The target is the rod shape-determining protein RodA from Gammaproteobacteria.

Target sequence: MINRLTKIFIVLTLASILSTLHSAGSVNKSLSKDTAKVFILSPKDKEIVENPITVIFGVTDMEIVPAGVNKKYSGHHHLLIDVENLPELSKPIPSDKNHMHFGKGQTSTSINLMKGDHTLQLLMGDYIHIPHEIPIYSEKITINVK

Starting minibinder sequence: DEEDYDDDDYGDEMREFQLSELKAMLLSVIKKKMENPKSSPEVIELAIMAFIEYAKVYKLFKNGELSDEEIREMIHLLYEVLRELESAQ

Predicted starting complex, target first:
């Protein structure tokens, strides 16, 4: 009971802080170049793979920096695994086993997935994990894990 | 080949990383606002309040007292607060 009230109070306090901080309602999203692209260099769409799976990320016209570094035209990769629709672009990208973030500026990862079909897609996040004004995401690929 | 998400609790490792990032960014915002003579005392107070709430979230997480949904919601709120603090005077 007390622990549940503590959790509710945390949420209400954070929401109250947000409400107080809203002034003009205008939010400055991080800028991206309209020519920016991210793409999965490996694996290829429809590739049959074995664990561990090495996923290699590519980028053009944006700089990869660690999370927390607020630099113009920069961001870091998020890998969406088995995510049907892009997350809400006005909010931080979720972080869970289906939304991996690479906040140290990694450009590759090694993952293990259950046997069968999976989808992979990249989405770039800014210094606080929010997609840019012009969102930068890859085509979704499907791979089969042996 | 077996599934390998680093056999340990994969969600907890990611949550620990996110909370570490939030700590660093909140402290950085507080420092920047305090060092800037144009900063509103109200904004500085809100930044400190946000850090206090972060500390409560971290304690609950370390004690295993948050469900995956609860920690996800709290982390998302903390990132949204941080975004607004960065843009506030």
């Amino acid at each position: 009971m007390i622990n549940r009230l503590t959790k509710i109070f945390i949420v209400l306090t954070l929401a109250s802080i947000l409400s107080t901080l809203h002034s003009a309602g205008s939010v400055n999203k991080s800028l991206s170049k309209d020519t920016a692209k991210v793409f999965i260099l490996s694996p290829k769409d429809k590739e049959i793979v074995e664990n561990p799976i090495t996923v290699i990320f590519g980028v053009t016209d944006m700089e990869i920096v660690p999370a927390g570094v607020n630099k113009k035209y920069s961001g870091h990769h998020h890998l969406l695994i088995d995510v049907e629709n892009l997350p809400e672009l006005s909010k931080p990208i979720p972080s869970d086993k289906n939304h991996m973030h690479f906040g140290k500026g990694q450009t590759s990862t090694s993952i293990n997935l259950m046997k069968g079909d999976h989808t992979l897609q990249l989405l770039m996040g800014d210094y606080i994990h929010i997609p840019h004004e012009i969102p930068i995401y890859s085509e979704k690929i499907t791979i089969n894990v042996k | 080949d077996e599934e390998d998400y680093d056999d340990d609790d994969y969600g907890d490792e990611m949550r620990e990383f996110q909370l570490s990032e939030l700590k660093a960014m909140l402290l950085s915002v507080i420092k920047k606002k305090m060092e800037n003579p144009k900063s509103s005392p109200e904004v500085i107070e809100l930044a400190i309040m946000a850090f206090i709430e972060y500390a409560k979230v971290y304690k609950l997480f370390k004690n295993g007292e948050l469900s995956d949904e609860e920690i996800r919601e709290m982390i998302h709120l903390l990132y949204e607060v941080l975004r607004e603090l960065e843009s506030a005077q």

All structures and outcomes described here are computed predictions, and none comes from an experiment.

The first round makes p.Lys56Tyr in helix 2 of the binder, where the lysine rests against target Ile10. The substitution is predicted to be harmless but brings no gain, so the starting design remains the parent. Tyrosine also lies against Ile10, suggesting that its ring and the lysine's aliphatic stem serve equally well.

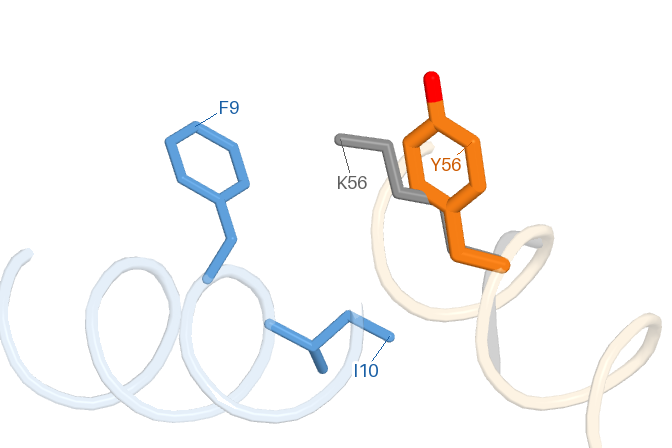
Binder p.Lys56Tyr beside target Phe9 and Ile10, with the old side chain gray, the new one orange and target residues blue. Throughout, dashed lines are the polar contacts of just the one model drawn; the text goes by what most predictions agree on, which may be fewer bonds.

Round 2 combines p.Glu84Ala and p.Ser87Gln in binder helix 3. Glu84 lies on target Leu18 and Leu21, while Ser87 has no stable partner. The modelled interface improves, and both substitutions are carried forward. Ala84 keeps the Leu21 contact, and Gln87 reaches target Val27 and Asn28, hydrogen-bonding to the latter's backbone, although binder Gln18 and Arg83 lose hydrogen bonds. Removing a charge from a hydrophobic surface and anchoring a target loop could each contribute.

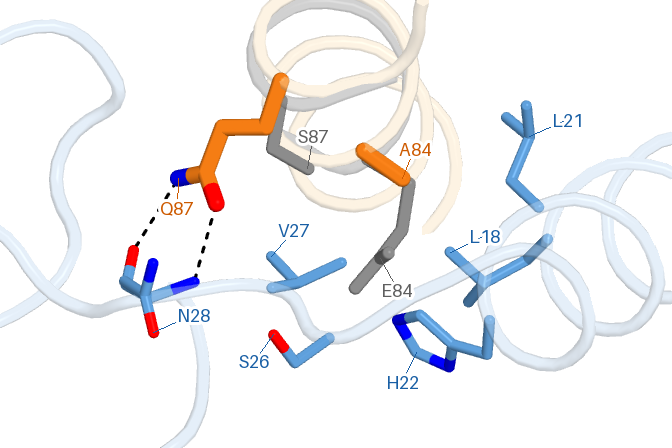
Binder p.Glu84Ala and p.Ser87Gln with target Leu18, Leu21, Val27 and Asn28.

In round 3, p.Arg83Gly removes a helix 3 side chain that lies across target Val27, Ile128 and Ile130. The calculation is indifferent, and the parent stands. Glycine only grazes the isoleucines, but other contacts may compensate: binder Gln18 hydrogen-bonds to target Ser95, and binder Met25 and Leu82 settle against target Ala67 and Ile128, respectively.

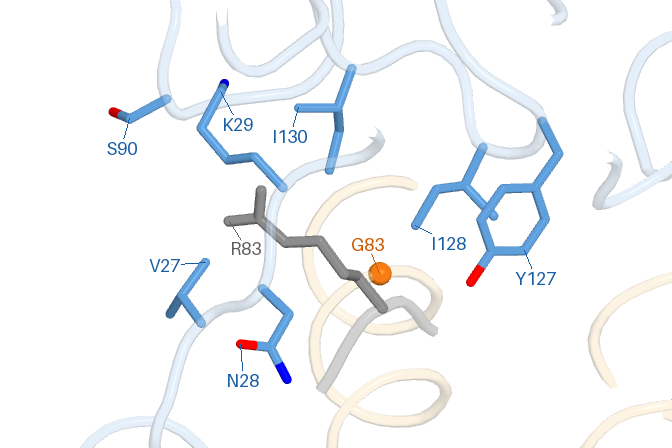
Binder p.Arg83Gly among target Val27, Ile128 and Ile130.

Round 4 introduces p.Asp6Glu in the binder's N-terminal loop, where the aspartate makes no persistent contact. It is computed to be neutral and is not retained. The longer acid merely brushes target Lys97 and Asn112, probably too lightly to matter.

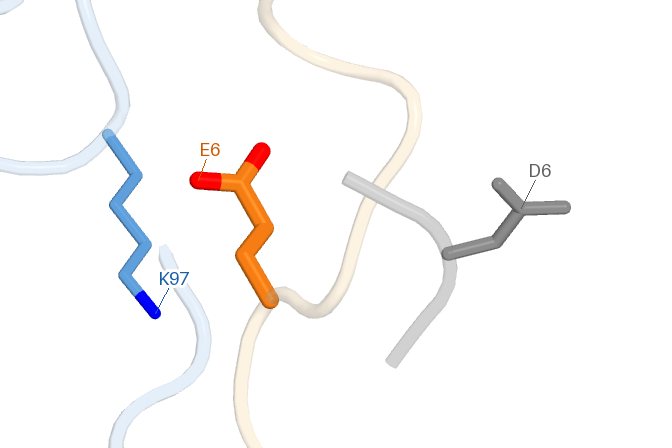
Binder p.Asp6Glu near target Lys97, with the old binder superposed on the new pose.

In round 5, p.Glu80Gln alters a helix 3 residue touching target Leu18 and Pro92. It is expected neither to help nor to hurt, leaving the parent in place. Glutamine keeps both partners, so shape appears to count for more than charge here.

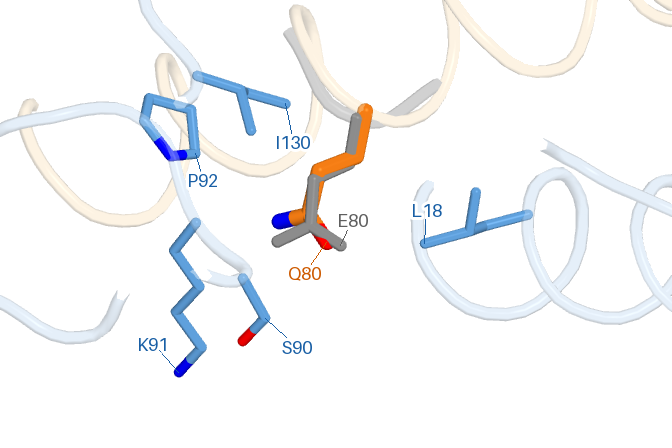
Binder p.Glu80Gln with target Leu18 and Pro92.

Round 6 pairs p.Glu21Gln with p.Gln87Thr. Glu21, in binder helix 1, hydrogen-bonds to target His129, and Gln87 holds the target loop at Val27 and Asn28. The pair is disfavored by the calculation and dropped. Both hydrogen bonds disappear, with Gln21 only skimming target Ala67 and Gly68, and Thr87 target Ser26 and Val27. Binder Arg15 also loses its bond to the backbone of target Ser95. The missing carboxylate, the shorter reach of threonine, or both could be responsible.

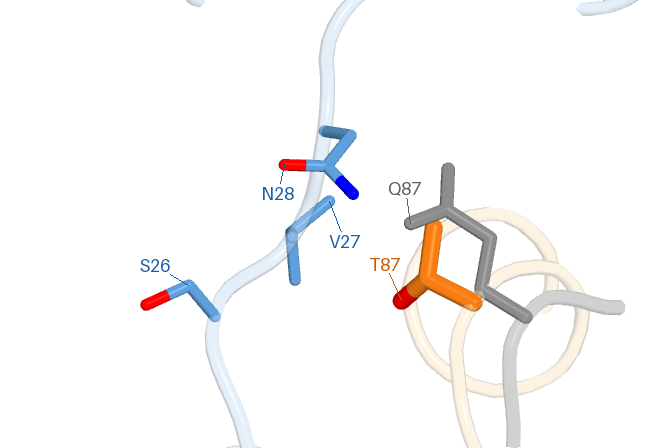
Binder p.Gln87Thr beside target Ser26, Val27 and Asn28.

Round 7 applies p.Leu82Met to a helix 3 residue at the fringe of target Ile128. The modelled interface holds level, and leucine stays. Methionine touches Ile128 just as faintly, so a longer, more flexible chain seems to add nothing.

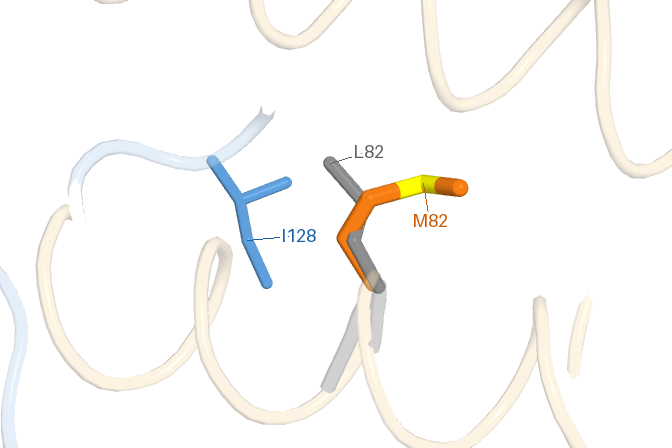
Binder p.Leu82Met next to target Ile128.

Round 8 makes p.Leu77Ser and p.Gln87Glu in helix 3. Leu77 covers target Val11 and Leu14, while Gln87 bonds to the backbone of target Asn28. Together they are predicted to be very harmful, and neither is kept. Ser77 retains only Leu14, binder Met74 also loses Val11, and Glu87 makes only glancing contact with the target loop. Serine offers little hydrophobic surface, and a carboxylate cannot donate a hydrogen bond as an amide can. Either could explain the loss.

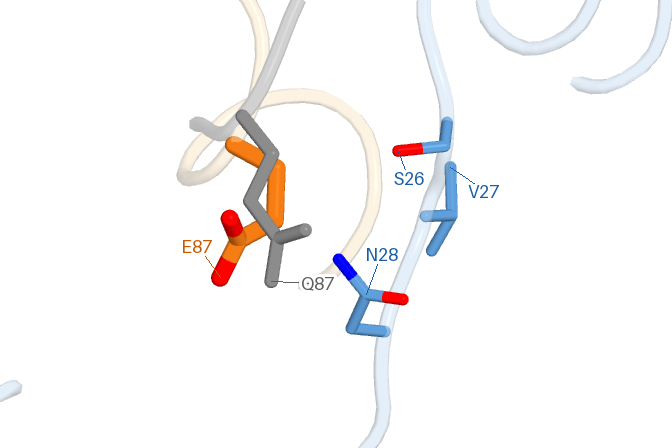
Binder p.Gln87Glu facing target Ser26, Val27 and Asn28.

In round 9, p.Gln87His alone replaces the glutamine that engages target Val27 and Asn28. The modelled interface deteriorates, so glutamine remains. Histidine sits loosely by the loop without the backbone hydrogen bond. Although its ring can donate such a bond, it probably lacks the reach and geometry of the flexible amide.

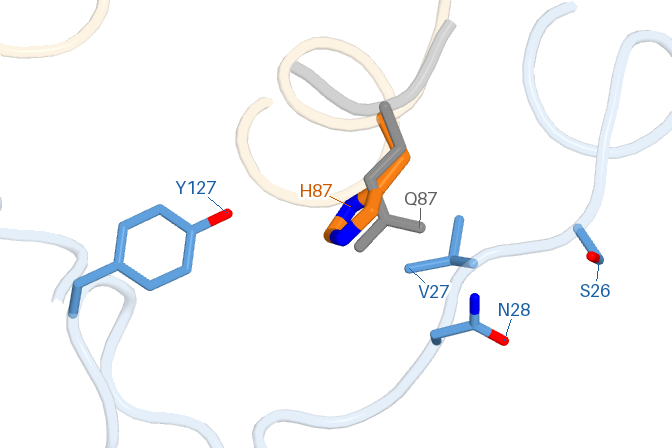
Binder p.Gln87His with target Ser26, Val27, Asn28 and Tyr127.

Round 10 brings together p.Met25Phe in helix 1 and p.Val57Thr in helix 2. Met25 contacts target Gly68 and Ile128, and Val57 contacts target Ile10. The combination is computed to be favorable and becomes the parent. Phe25 lies over target Ala67 and Gly68, while Thr57 largely withdraws from Ile10, which binder Glu53 now meets. A flat ring plausibly suits the exposed backbone of small loop residues, but neither substitution is tested alone.

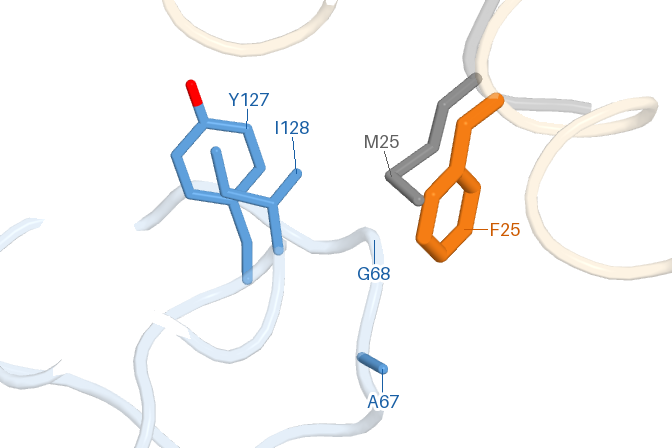
Binder p.Met25Phe with target Ala67, Gly68 and Ile128.

In round 11, p.Leu66Phe changes the loop between binder helices 2 and 3, where leucine leans on target Lys7. It is expected to hurt badly and is discarded. The variant has no reliable modelled placement, so its contacts cannot be read. The bulkier ring may disturb the arrangement of binder residues around Lys7.

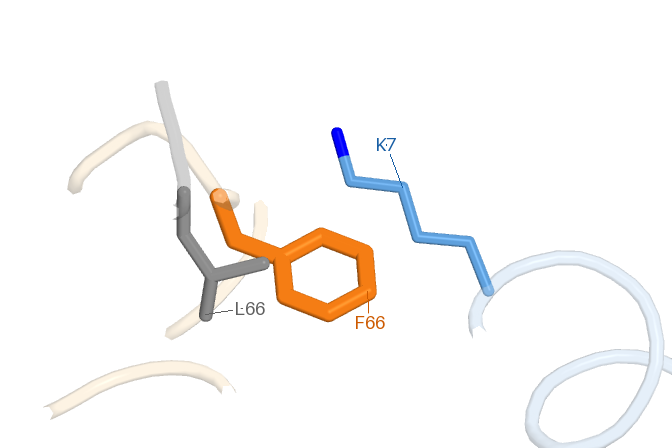
Binder p.Leu66Phe near target Lys7.

Round 12 makes p.Leu82Ile at the helix 3 position that grazes target Ile128. This substitution is favored by the calculation and joins the parent. Isoleucine itself remains marginal, but binder Phe25 now reaches Ile128. The benefit may therefore be indirect, with the branched side chain adjusting local packing in a way that methionine does not.

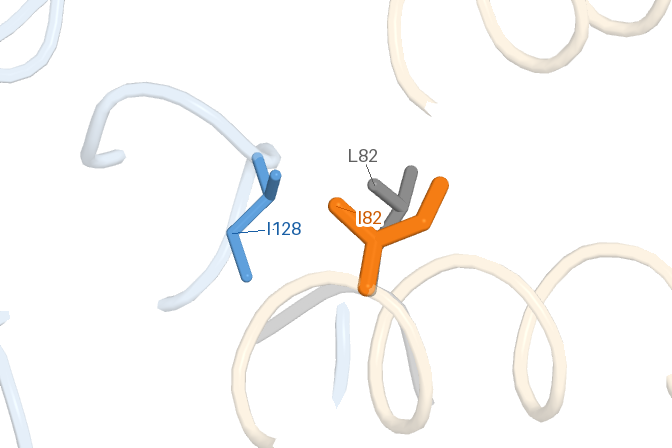
Binder p.Leu82Ile beside target Ile128.

Round 13 repeats p.Arg83Gly on the current parent, whose arginine still spans target Val27, Ile128 and Ile130. It is computed to be strongly unfavorable, and arginine is retained. No dependable binding arrangement emerges. The parent has acquired Phe25, Thr57 and Ile82 since round 3, so the compensation seen with Met25 and Leu82 may no longer be available. Tolerance in one background need not transfer to another.

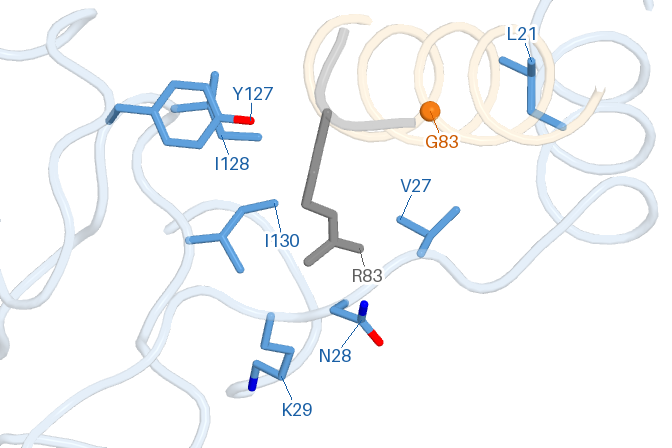
Binder p.Arg83Gly with target Val27, Ile128 and Ile130, the variant superposed on the earlier design's pose.

In round 14, p.Lys56Ala shortens the helix 2 residue lying against target Ile10. The change is predicted to be harmless, without displacing the parent. Even alanine keeps the contact, which, together with the tyrosine result, suggests that this position asks little of its side chain.

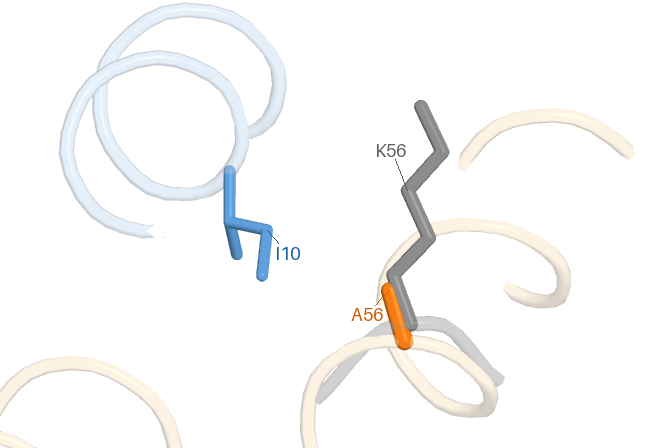
Binder p.Lys56Ala next to target Ile10.

Round 15 combines p.Gln18Arg in helix 1 with p.Glu42Leu in helix 2, whose original residues lightly touch target Ser95 and Thr20, respectively. The calculation heavily disfavors the pair, and the parent is unchanged. The complex cannot be modelled with confidence. Such faint original contacts neither explain the loss nor show which substitution causes it.

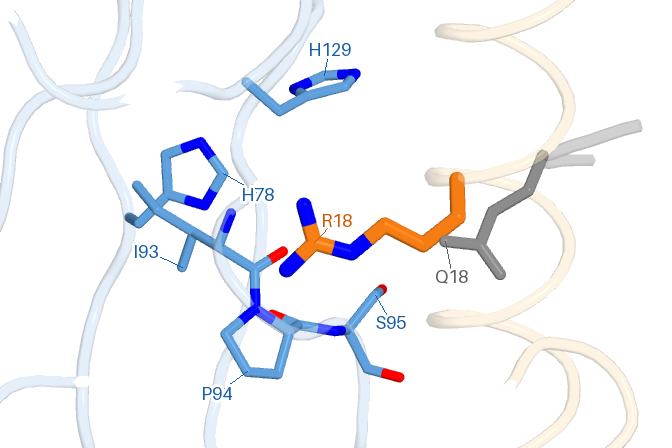
Binder p.Gln18Arg near target Pro94, Ser95 and His129, the variant superposed on the earlier design's pose.

Round 16 introduces p.Val81Ile in helix 3, where valine nestles among target Leu14, Ile17 and Leu18. The predicted outcome is essentially unchanged, and valine stays. Isoleucine keeps the same partners. Elsewhere, binder Leu46 gains target Thr20 while binder Glu53 and Leu77 lose target Ile10 and Val11, shifts that may cancel.

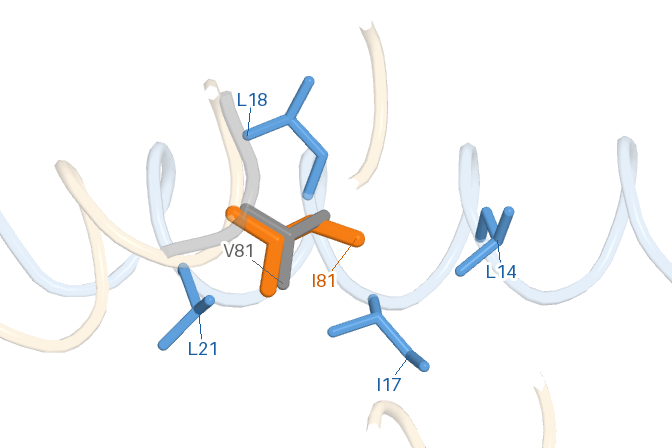
Binder p.Val81Ile among target Leu14, Ile17, Leu18 and Leu21.

In round 17, p.Glu2Asn alters an N-terminal loop residue with no lasting target contact. It makes no appreciable difference to the calculation and is not adopted. Asparagine likewise finds no partner, consistent with a position outside the interface.

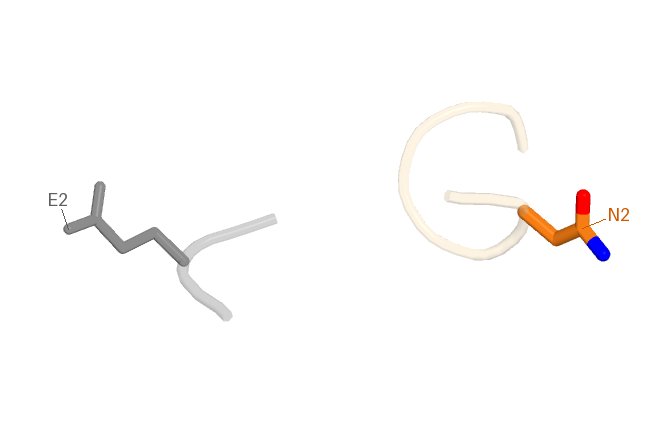
Binder p.Glu2Asn, with the old binder superposed on the new pose and no target residue near enough to draw.

Round 18 makes p.His76Ser in helix 3, where histidine rests on target Pro92. The substitution is predicted to be helpful and is kept. Serine scarcely reaches the proline, and no new interaction appears, so the contacts do not account for the gain.

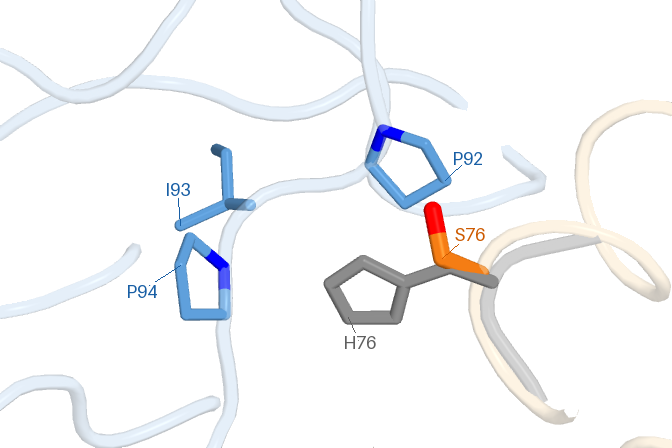
Binder p.His76Ser beside target Pro92, Ile93 and Pro94.

This variant is the best design overall, carrying p.Met25Phe, p.Val57Thr, p.His76Ser, p.Leu82Ile, p.Glu84Ala and p.Ser87Gln. It is computed to be far more favorable than the starting design, and its interface is modelled with confidence.

Final sequence: DEEDYDDDDYGDEMREFQLSELKAFLLSVIKKKMENPKSSPEVIELAIMAFIEYAKTYKLFKNGELSDEEIREMISLLYEVIRALEQAQ

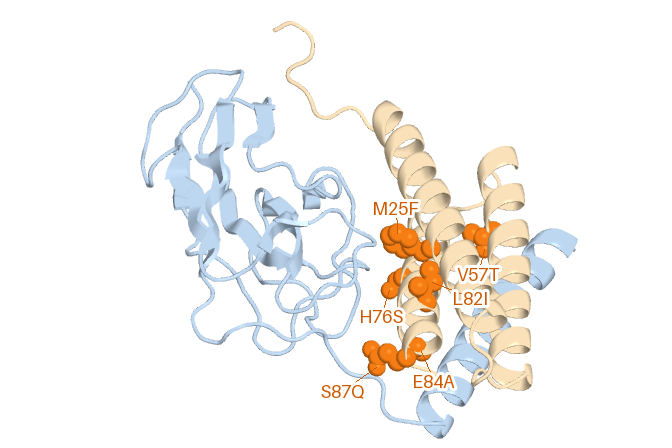
The whole final complex, with RodA pale blue, the binder pale orange and side chains that differ from the start as orange spheres.

Against RodA, the predictions favor a binder that covers the hydrophobic helical face from target Ile10 to Leu21 with mostly nonpolar side chains, here binder Leu46, Met49, Met74, Leu77, Leu78, Val81, Ala84 and Leu85. Polar anchors surround this patch. The best supported is binder Gln87, whose amide reaches the backbone of target Asn28. Binder Glu21 also bonds to target His129, and binder Glu70 and Arg72 form salt bridges with target Lys7 and Asp96, though none of these is tested alone. Around target Ile128, the calculation favors a long arginine at binder position 83 and isoleucine at 82, along with an aromatic ring at 25, introduced together with Thr57. It also prefers a small serine to histidine at binder position 76.

The predictions argue against replacing binder Gln87, placing phenylalanine at 66, or assuming that Arg83 is dispensable. Serine at 77, glutamine at 21, arginine at 18 and leucine at 42 warrant caution, although each appears only within a disfavored pair. Binder positions 2, 6, 56, 80 and 81 accept the substitutions tried, with no predicted benefit.